# Fitting a nanobody to the helices of a DUF433 protein

A tyrosine at the end of a helix is the landmark of this site, on a DUF433 domain-containing protein from a Verrucomicrobiota bacterium. Around it lies a helical surface with both hydrophobic and charged side chains. The binder is a 118-residue nanobody.

Target sequence: MQVVEPITHIRRDERGVAWIDDSNTKVIEVAMDHVAYGWNAQEIHAAHPHLSLGAIHAALSYYHDHKVQLDEQMERQLENYRKLRAEAPGQLKRESLEKRLGAK

Starting nanobody: EVQLQESGGGLVQAGGSLRLSCAASGSRPRPLDMGWYRQAPGKQREVVAVISIFLRAKYVDSVKGRFTISRDNAKNTVYLQMNSLKPEDTAVYYCNVFFLSRPGFEEWGKGTLVTVSS

Predicted complex (target, then binder):
């Protein structure tokens, strides 16, 4: 009997947000590094040493399989920044957005 | 440090067209948002158009159908194609970019003057 070995590390919460293990790191944080920098898994690991390479590869695989949905999710976060910026220019530039998108 | 180089402004007759461009040079990551704002004499700076790294664009109502924003992610360059220009479009146009990472969230260009004459 063959046992199917699923690729793990990714879990979704009740709101549909994809998380990496129990690390308090969302898939979209890894996805943003990939998109904004063009980083591969090893480069992402250098920035997130608490994540295993296996977990990072699983997150990138998940991102590419769900690209339309996750790109839209990241776009919605940018829309929220635009609204907050229009209401209070300059006050929410760095720390609020960094926390929401996985601070760099 | 990110440096913004704007070009394409000038004097044009009403009904004419201009294309603005702004290149974000440096070793920084790609901007998550790139956009154009404008400021007419005696008025507050207003958003004209913004385009995300995912190529989704938004416009102020007064320019919809006349202006088109685009970006080239490989060149970190944003463009504004301005058609059917009106005297009300006369302003200094500023390039704006937003990043997650330091040295800061946001950078502005020096501005390029667009004058639309009757």
């Amino acid at each position: 009997m063959q046992v199917v070995e699923p690729i793990t590390h990714i879990r979704r919460d009740e709101r549909g947000v994809a998380w990496i293990d129990d690390s308090n790191t969302k898939v979209i944080e890894v996805a943003m590094d990939h998109v904004a920098y063009g980083w591969n898994a090893q480069e992402i690991h250098a920035a997130h040493p608490h994540l295993s390479l296996g977990a990072i590869h699983a997150a990138l695989s998940y991102y590419h399989d769900h690209k339309v949905q996750l790109d839209e999710q990241m776009e919605r976060q940018l829309e929220n920044y635009r609204k907050l910026r229009a209401e209070a220019p300059g006050q929410l530039k760095r720390e609020s957005l960094e926390k929401r998108l996985g601070a760099k | 440090e990110v440096q913004l180089q704007e070009s394409g402004g000038g004097l044009v007759q009403a009904g004419g067209s201009l294309r603005l461009s702004c290149a974000a040079s440096g070793s920084r990551p790609r901007p998550l948002d790139m956009g154009w704002y404008r400021q007419a004499p005696g008025k507050q700076r207003e958003v004209v158009a913004v385009i995300s790294i995912f190529l989704r664009a938004k416009y102020v109502d007064s320019v919809k159908g006349r202006f088109t924003i685009s970006r080239d992610n490989a060149k970190n360059t944003v463009y504004l194609q301005m058609n059917s220009l009106k005297p009300e479009d006369t302003a200094v146009y500023y390039c704006n970019v937003f990043f997650l990472s330091r040295p800061g969230f946001e950078e502005w260009g020096k501005g390029t003057l667009v004058t639309v004459s009757s």

All structures and outcomes here come from computation, not from measured affinities. Numbering is sequential along each chain, without an antibody numbering scheme.

Every swap is in the binder. Each mutant is compared with the reference, the best design so far, and its swaps are kept only if it does better.

## S52->D, L100->Y, F105->Y

Binder S52 in CDR2 hydrogen-bonds to target E75. In CDR3, L100 grazes target M32 and L101, and F105 rests on R94. Are these swaps worth making?

Result: Probably not; binding is predicted to fall sharply. No reliable pose emerges. Aspartate may repel E75, though either tyrosine could also contribute.

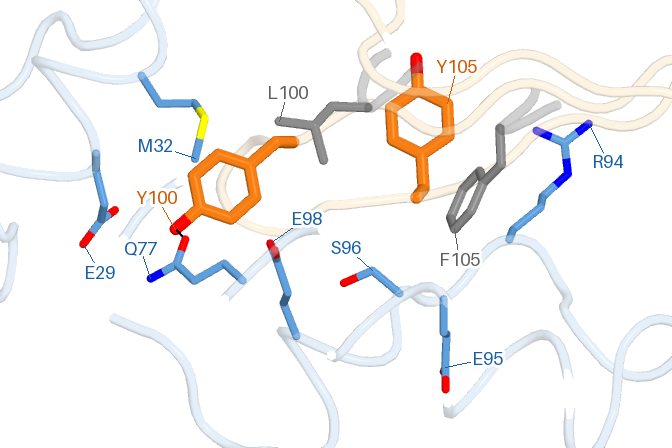
L100->Y and F105->Y near target M32 and R94, with old side chains gray, new ones orange and target residues blue. Dashes in these pictures mark polar contacts in a single prediction; a bond that most other predictions lack is treated as absent in the text.

## R30->Y, F54->I, F98->M

Binder R30 in CDR1 shares a backbone hydrogen bond with target A36. F54 in CDR2 covers target V35, D71 and M74, while F98 in CDR3 meets Y81 and L97. Does this mutant improve binding?

Result: No, predicted binding is worse. The model cannot place it confidently. Removing two aromatic rings may cost packing surface.

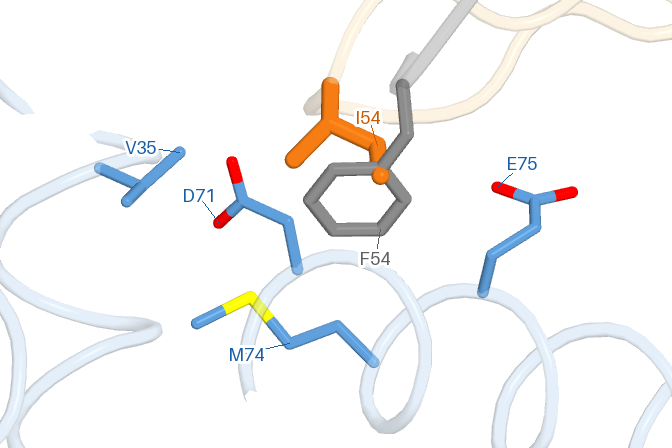
F54->I beside target V35, D71, M74 and E75.

## L32->K, F54->R, R56->Y, F98->L

Binder L32 in CDR1 lies against target M32 and L78, and R56 in CDR2 against E75. F54 covers target V35, D71 and M74; F98 meets Y81 and L97. What should happen to target engagement?

Result: Probably much weaker engagement. The pose is uncertain. Putting two charges among hydrophobic neighbours is a plausible cause.

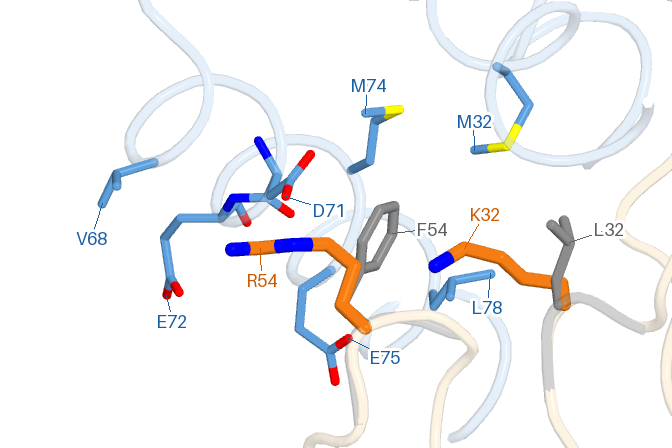
F54->R and L32->K, overlaid on the earlier pose, near target M32, M74 and L78.

## P29->S, R56->V, S101->D, R102->G

Binder P29 in CDR1 touches target Y37, and R56 touches E75. In CDR3, S101 and R102 only brush target Y37 and R94, respectively. Is the interaction likely to be reinforced?

Result: Yes, likely reinforced, and this mutant becomes the reference. S29 and V56 keep their partners, D101 hydrogen-bonds to target Y37, and G102 has no lasting contact. The pose shifts, bringing F54 onto target M32 and binder K58 away from the like-charged R82. The new hydrogen bond may help, but no swap is tested alone.

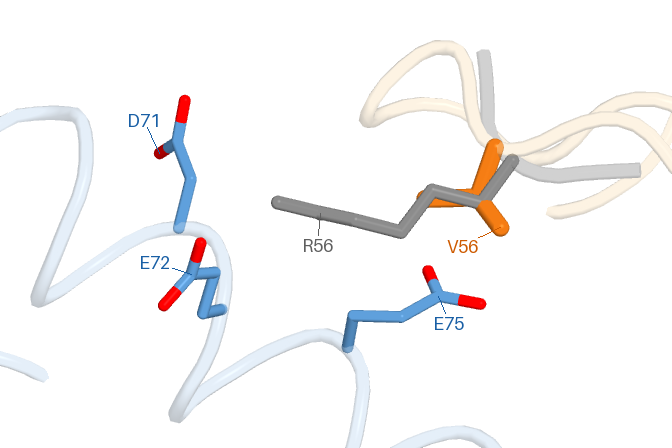
R56->V beside target D71, E72 and E75.

## D33->P, S52->V

Binder D33 in CDR1 forms a salt bridge with target R82, and S52 hydrogen-bonds to E75. Is this pair favourable or unfavourable for binding?

Result: Strongly unfavourable, by prediction. No dependable pose is found. Valine lacks the hydroxyl that bonds to E75, and proline may distort the backbone.

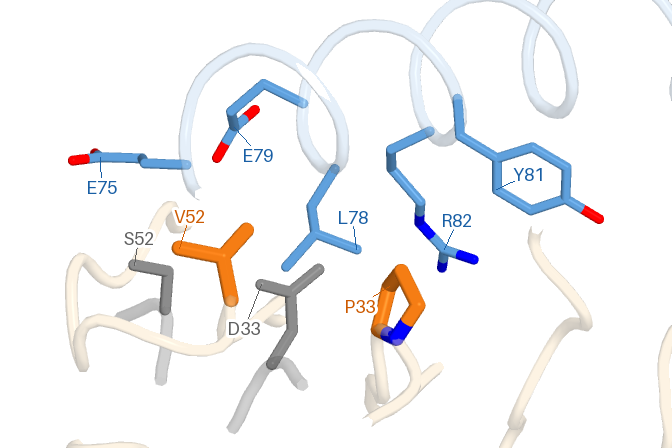
S52->V and D33->P near target E75, L78 and R82.

## F54->L, E107->L

Binder F54 now spans target M32, V35, D71, M74 and E75. E107 in CDR3 has no regular partner. Are two leucines worth trying?

Result: Probably not; predicted binding drops. In a shifted pose, L54 loses target M32 but keeps the rest, and binder I53 gains A36. L107 makes no lasting contact, so the likelier cause is that leucine fills the ring's space less well.

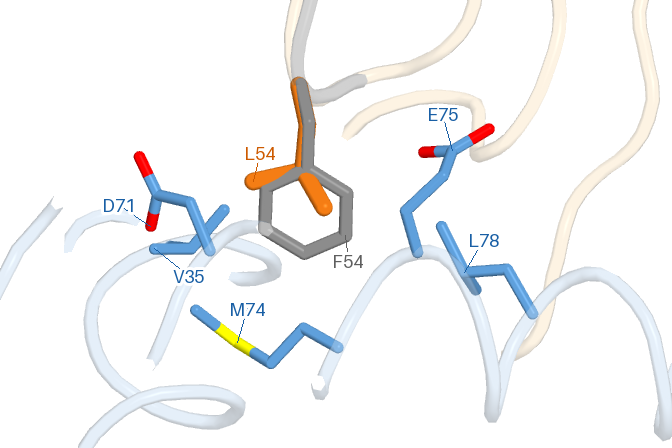
F54->L near target V35, M74 and L78, with the old binder overlaid on the new pose.

## D33->H, I53->R, L100->F, E107->Q

Binder D33 pairs with target R82, and I53 in CDR2 leans on V35. L100 and E107 have no stable contacts in this reference. Do these swaps improve binding?

Result: No, modelled binding is much worse. The pose is unresolved. Arginine may suit the hydrophobic V35 poorly, though four swaps blur the cause.

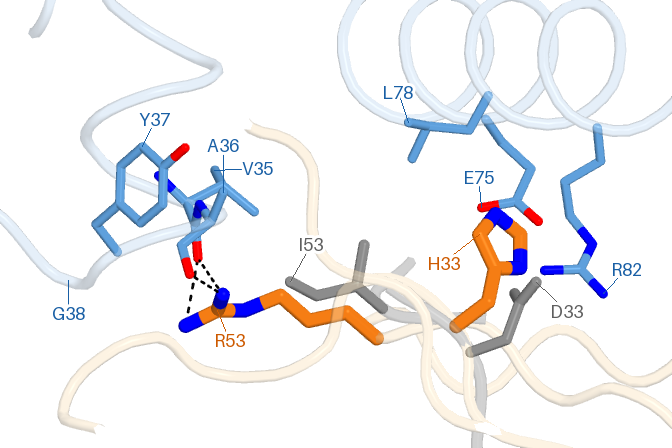
I53->R and D33->H near target V35, L78 and R82.

## S52->T, P103->A, F105->I

Binder S52 bonds to target E75, while P103 and F105 in CDR3 hold no consistent contact. What is expected for engagement?

Result: Probably weaker engagement. T52 keeps the hydrogen bond and presses against E75, A103 skims target Y81 and Q91, and I105 stays free. The pose shifts, separating F54 from target M32 and V56 from E75. Threonine's extra methyl may crowd the site.

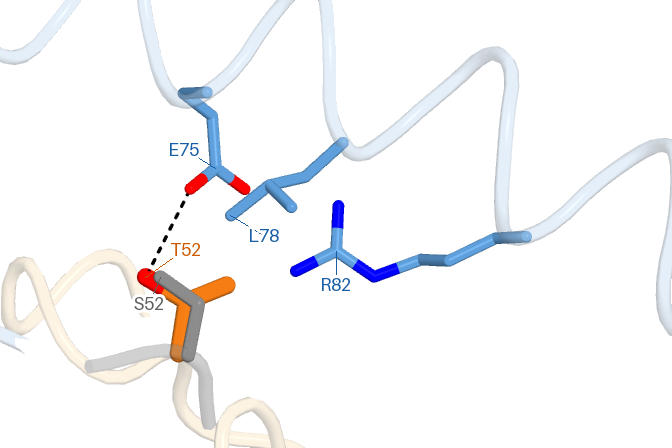
S52->T beside target E75, L78 and R82.

## R30->K, P103->G

Binder R30 rests on target A36, shares a backbone hydrogen bond with it, and also bonds to the backbone of V35. P103 has no fixed partner. Is this pair likely to reinforce the interaction?

Result: Yes, a gain is predicted, making this the reference. K30 keeps only the backbone bond to A36, and G103 brushes target R94 and L97. As the pose shifts, binder D33 adds a salt bridge to target R85, while K58 again nears R82. Glycine may let CDR3 settle, but these mixed contacts do not clearly explain the gain.

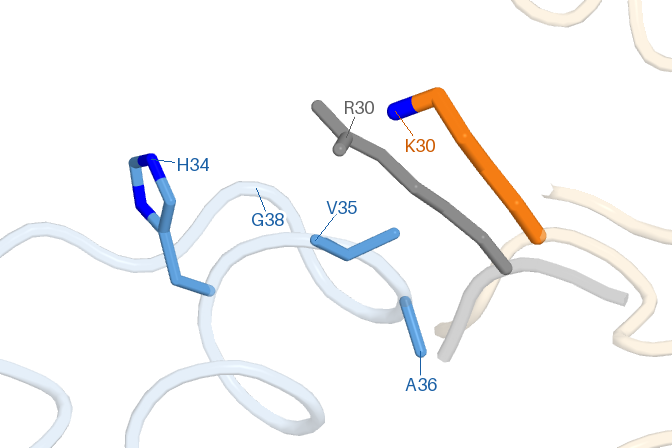
R30->K beside target V35, A36 and G38.

## S29->G, L100->I

Binder S29 and L100 both now lie against target Y37. Are these swaps favourable or unfavourable?

Result: Unfavourable in the model. I100 keeps Y37 and adds target L97, but G29 only grazes A36 and Y37. Losing the serine side chain may loosen CDR1's hold.

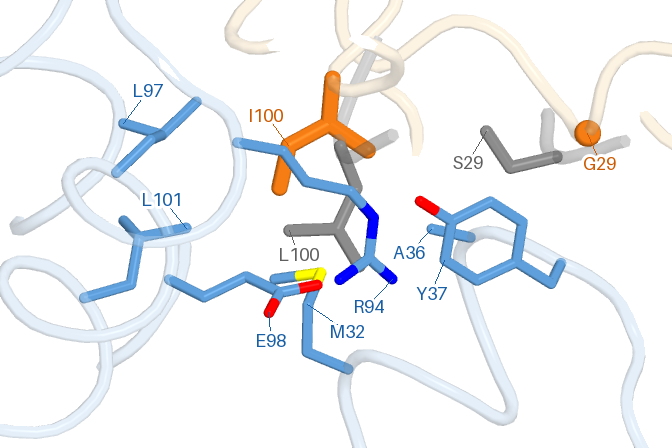
L100->I and S29->G around target A36, Y37 and L97.

## S29->P, K30->R, D101->G

Binder S29 touches target Y37, K30 bonds to the A36 backbone, and D101 both rests on and hydrogen-bonds to Y37. Is this combination worth it?

Result: Probably not; a large loss of binding is predicted. P29 and R30 make their earlier contacts, but G101 has none. The pose shifts and L100 moves from target Y37 to Y81. A weakened grip on Y37 is the likely cost.

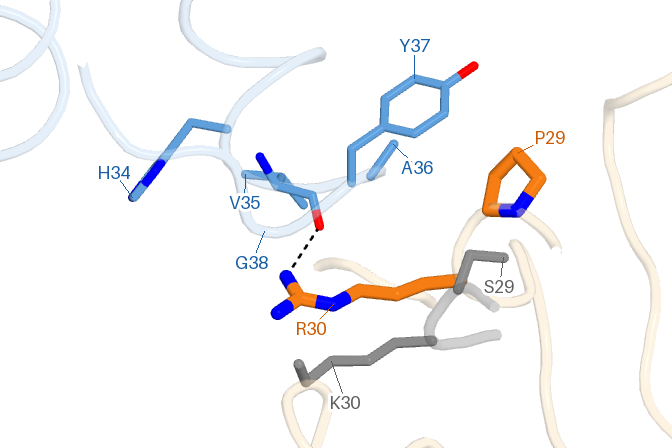
K30->R and S29->P near target V35, A36 and Y37.

## S29->G, V56->T, G103->D

Binder S29 meets target Y37, V56 meets E75, and G103 lightly touches R94 and L97. Does this mutant improve binding?

Result: No, predicted binding is far worse. T56 keeps E75, and D103 gains a salt bridge to target R100. However, G29 hardly reaches target Y37, L100 leaves it for M32, and D101 loses its hydrogen bond. The new bridge apparently cannot make up for those losses.

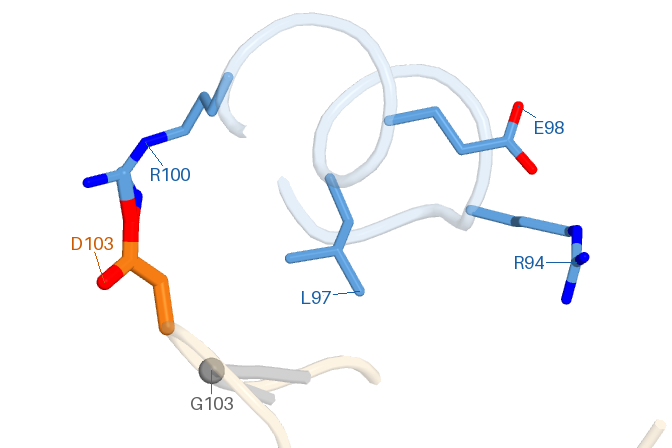
G103->D near target R94, L97 and R100.

## L32->F, F54->Q, G103->S, G104->S

Binder L32 contacts target L78, and F54 fills the patch around V35 and M74. G103 and G104 skim target R94 and L97, with G104 also near K93. What follows for engagement?

Result: Probably far weaker engagement. No trustworthy pose results. Glutamine is a polar substitute for the ring at 54, and phenylalanine may be too bulky at 32.

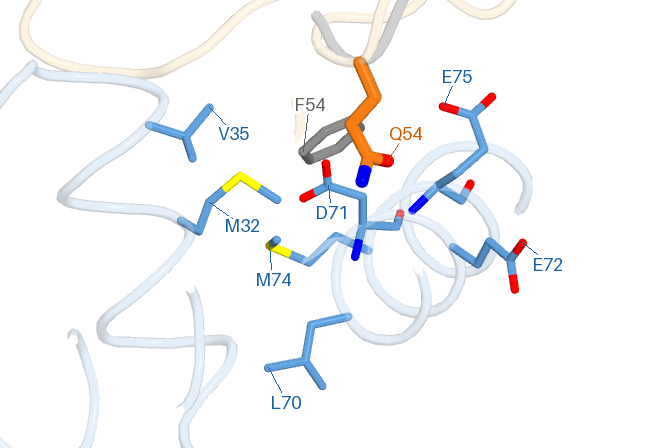
F54->Q, overlaid on the earlier pose, near target M32, V35 and M74.

## S29->L, K30->M, L32->Y

In CDR1, S29 touches target Y37, K30 bonds to the A36 backbone, and L32 touches L78. Is the interaction likely to be reinforced?

Result: No, likely badly undermined. L29 and M30 keep those contacts, while Y32 meets target L78 and M74 and bonds to the M74 backbone. Binder V50 and F105 gain target R82 and R94, respectively, but L100 loses Y37. That loss may matter more than the additions.

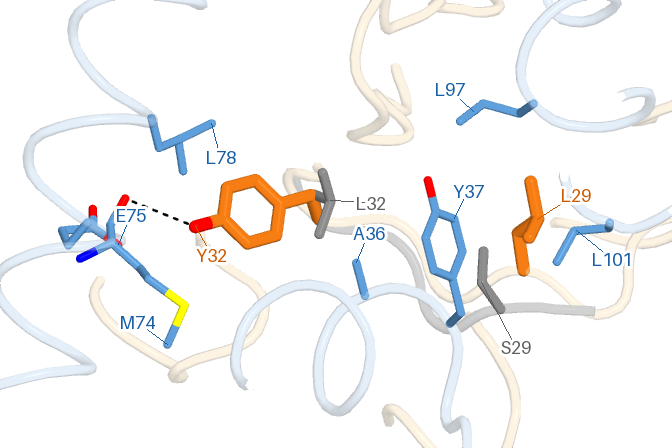
L32->Y and S29->L near target Y37, M74 and L78.

## I53->Y, F54->Y, L100->A

Binder I53 leans on target V35, F54 covers the adjoining patch, and L100 rests on Y37. Is this set favourable or unfavourable?

Result: Predicted to be very unfavourable. The binder cannot be placed reliably. Two tyrosines may overfill the region near V35, while alanine offers Y37 little surface.

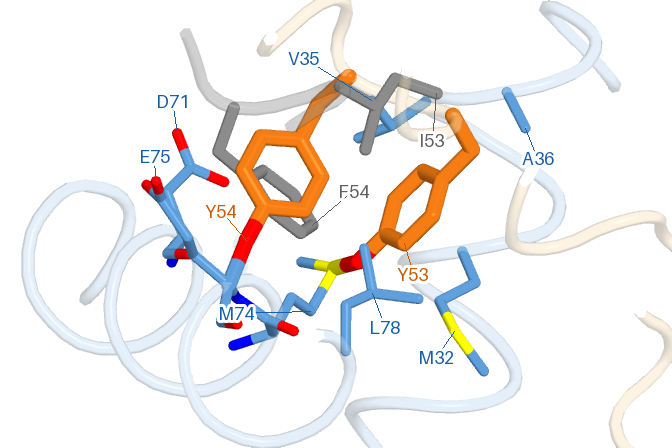
F54->Y and I53->Y near target M32, V35 and M74.

## D33->L, K58->F, F99->L

Binder D33 touches target L78 and bridges to R82 and R85. K58 in CDR2 pairs with target E79 but sits near the like-charged R82. F99 in CDR3 has no regular contact. Are these swaps worth making?

Result: Probably, yes. A gain in binding is predicted, and this becomes the reference. L33 nestles against target L78 and Y81, F58 lies on R82, and L99 stays free. In the shifted pose, L32 and L100 gain target M32 and V50 gains R82, while F98 loses R85. Hydrophobic packing and relief of charge repulsion may together outweigh the lost salt bridges.

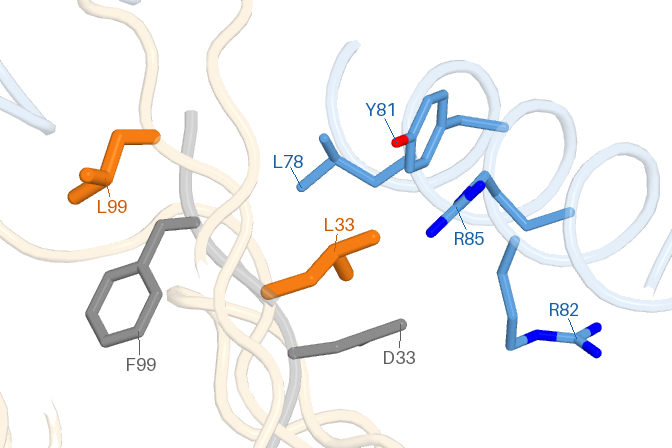
D33->L and F99->L with target L78, Y81, R82 and R85.

## S29->G, F58->E, F98->K

Binder S29 touches target A36 and Y37, F58 lies on R82, and F98 on Y81. Does this mutant improve binding?

Result: No, computed binding is much worse. In a different pose, E58 bridges to target R82 and R85 and K98 still meets Y81, but G29 loses contact. Charge pairs on an exposed surface may not repay the lost packing.

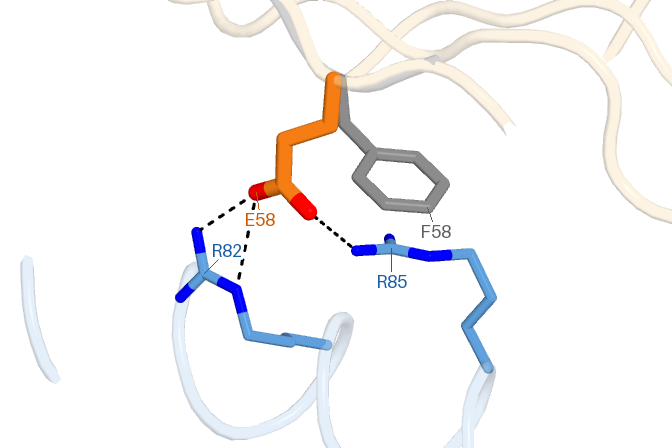
F58->E beside target R82 and R85, with the old binder overlaid on the new pose.

## L32->F, F58->L

Binder L32 sits against target M32 and L78, and F58 against R82. What consequence is expected for engagement?

Result: Probably much weaker engagement. The pose is left in doubt. A ring may crowd position 32, while leucine lacks a flat face for arginine.

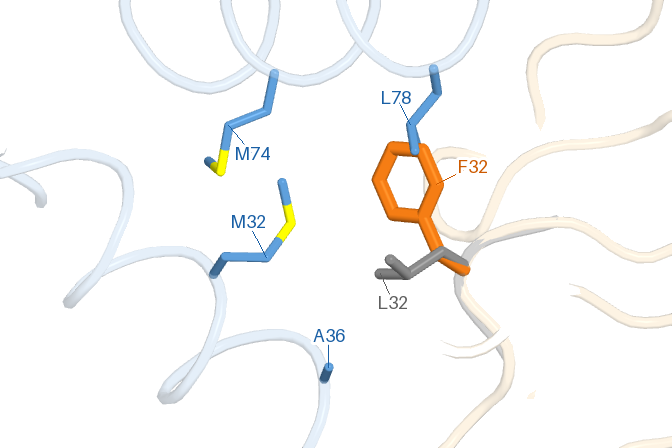
L32->F, overlaid on the earlier pose, near target M32, M74 and L78.

## What this target wants

The best design carries P29->S, R30->K, D33->L, R56->V, K58->F, F99->L, S101->D, R102->G and P103->G. Its modelled interface is confident, and it is predicted to bind far better than the start.

Final nanobody: EVQLQESGGGLVQAGGSLRLSCAASGSRSKPLLMGWYRQAPGKQREVVAVISIFLVAFYVDSVKGRFTISRDNAKNTVYLQMNSLKPEDTAVYYCNVFLLDGGGFEEWGKGTLVTVSS

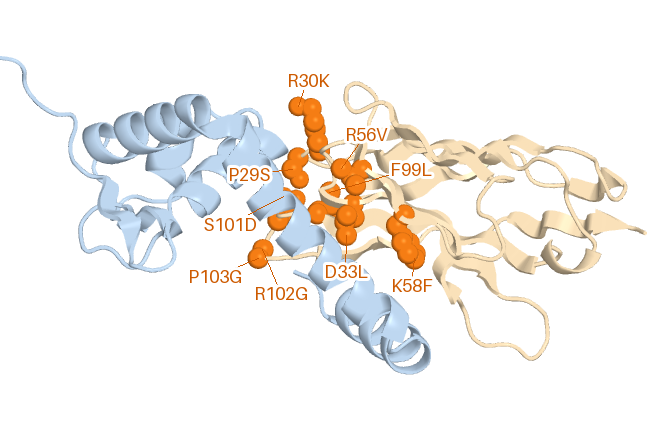
The final complex, with the target pale blue, the binder pale orange and side chains that differ from the start as orange spheres.

The predictions favour a hydrophobic centre: binder L32 and L33 against target M32, L78 and Y81, I53 on V35, and the F54 ring across V35, M74 and L78. The rings of F58 and F98 cover target R82 and Y81.

They also favour surrounding target Y37 with a small S29, an aliphatic L100 and a hydrogen-bonding D101. Binder K30 holds the target's A36 backbone, the compact S52 hydroxyl bonds to E75, and E106 forms a salt bridge with R85.

Since swaps come in groups, single-position preferences remain inferences. The predictions argue against replacing S52 or F54, putting a ring or charge at 32, placing glycine at 29, and giving up the hold on target Y37 for contacts elsewhere.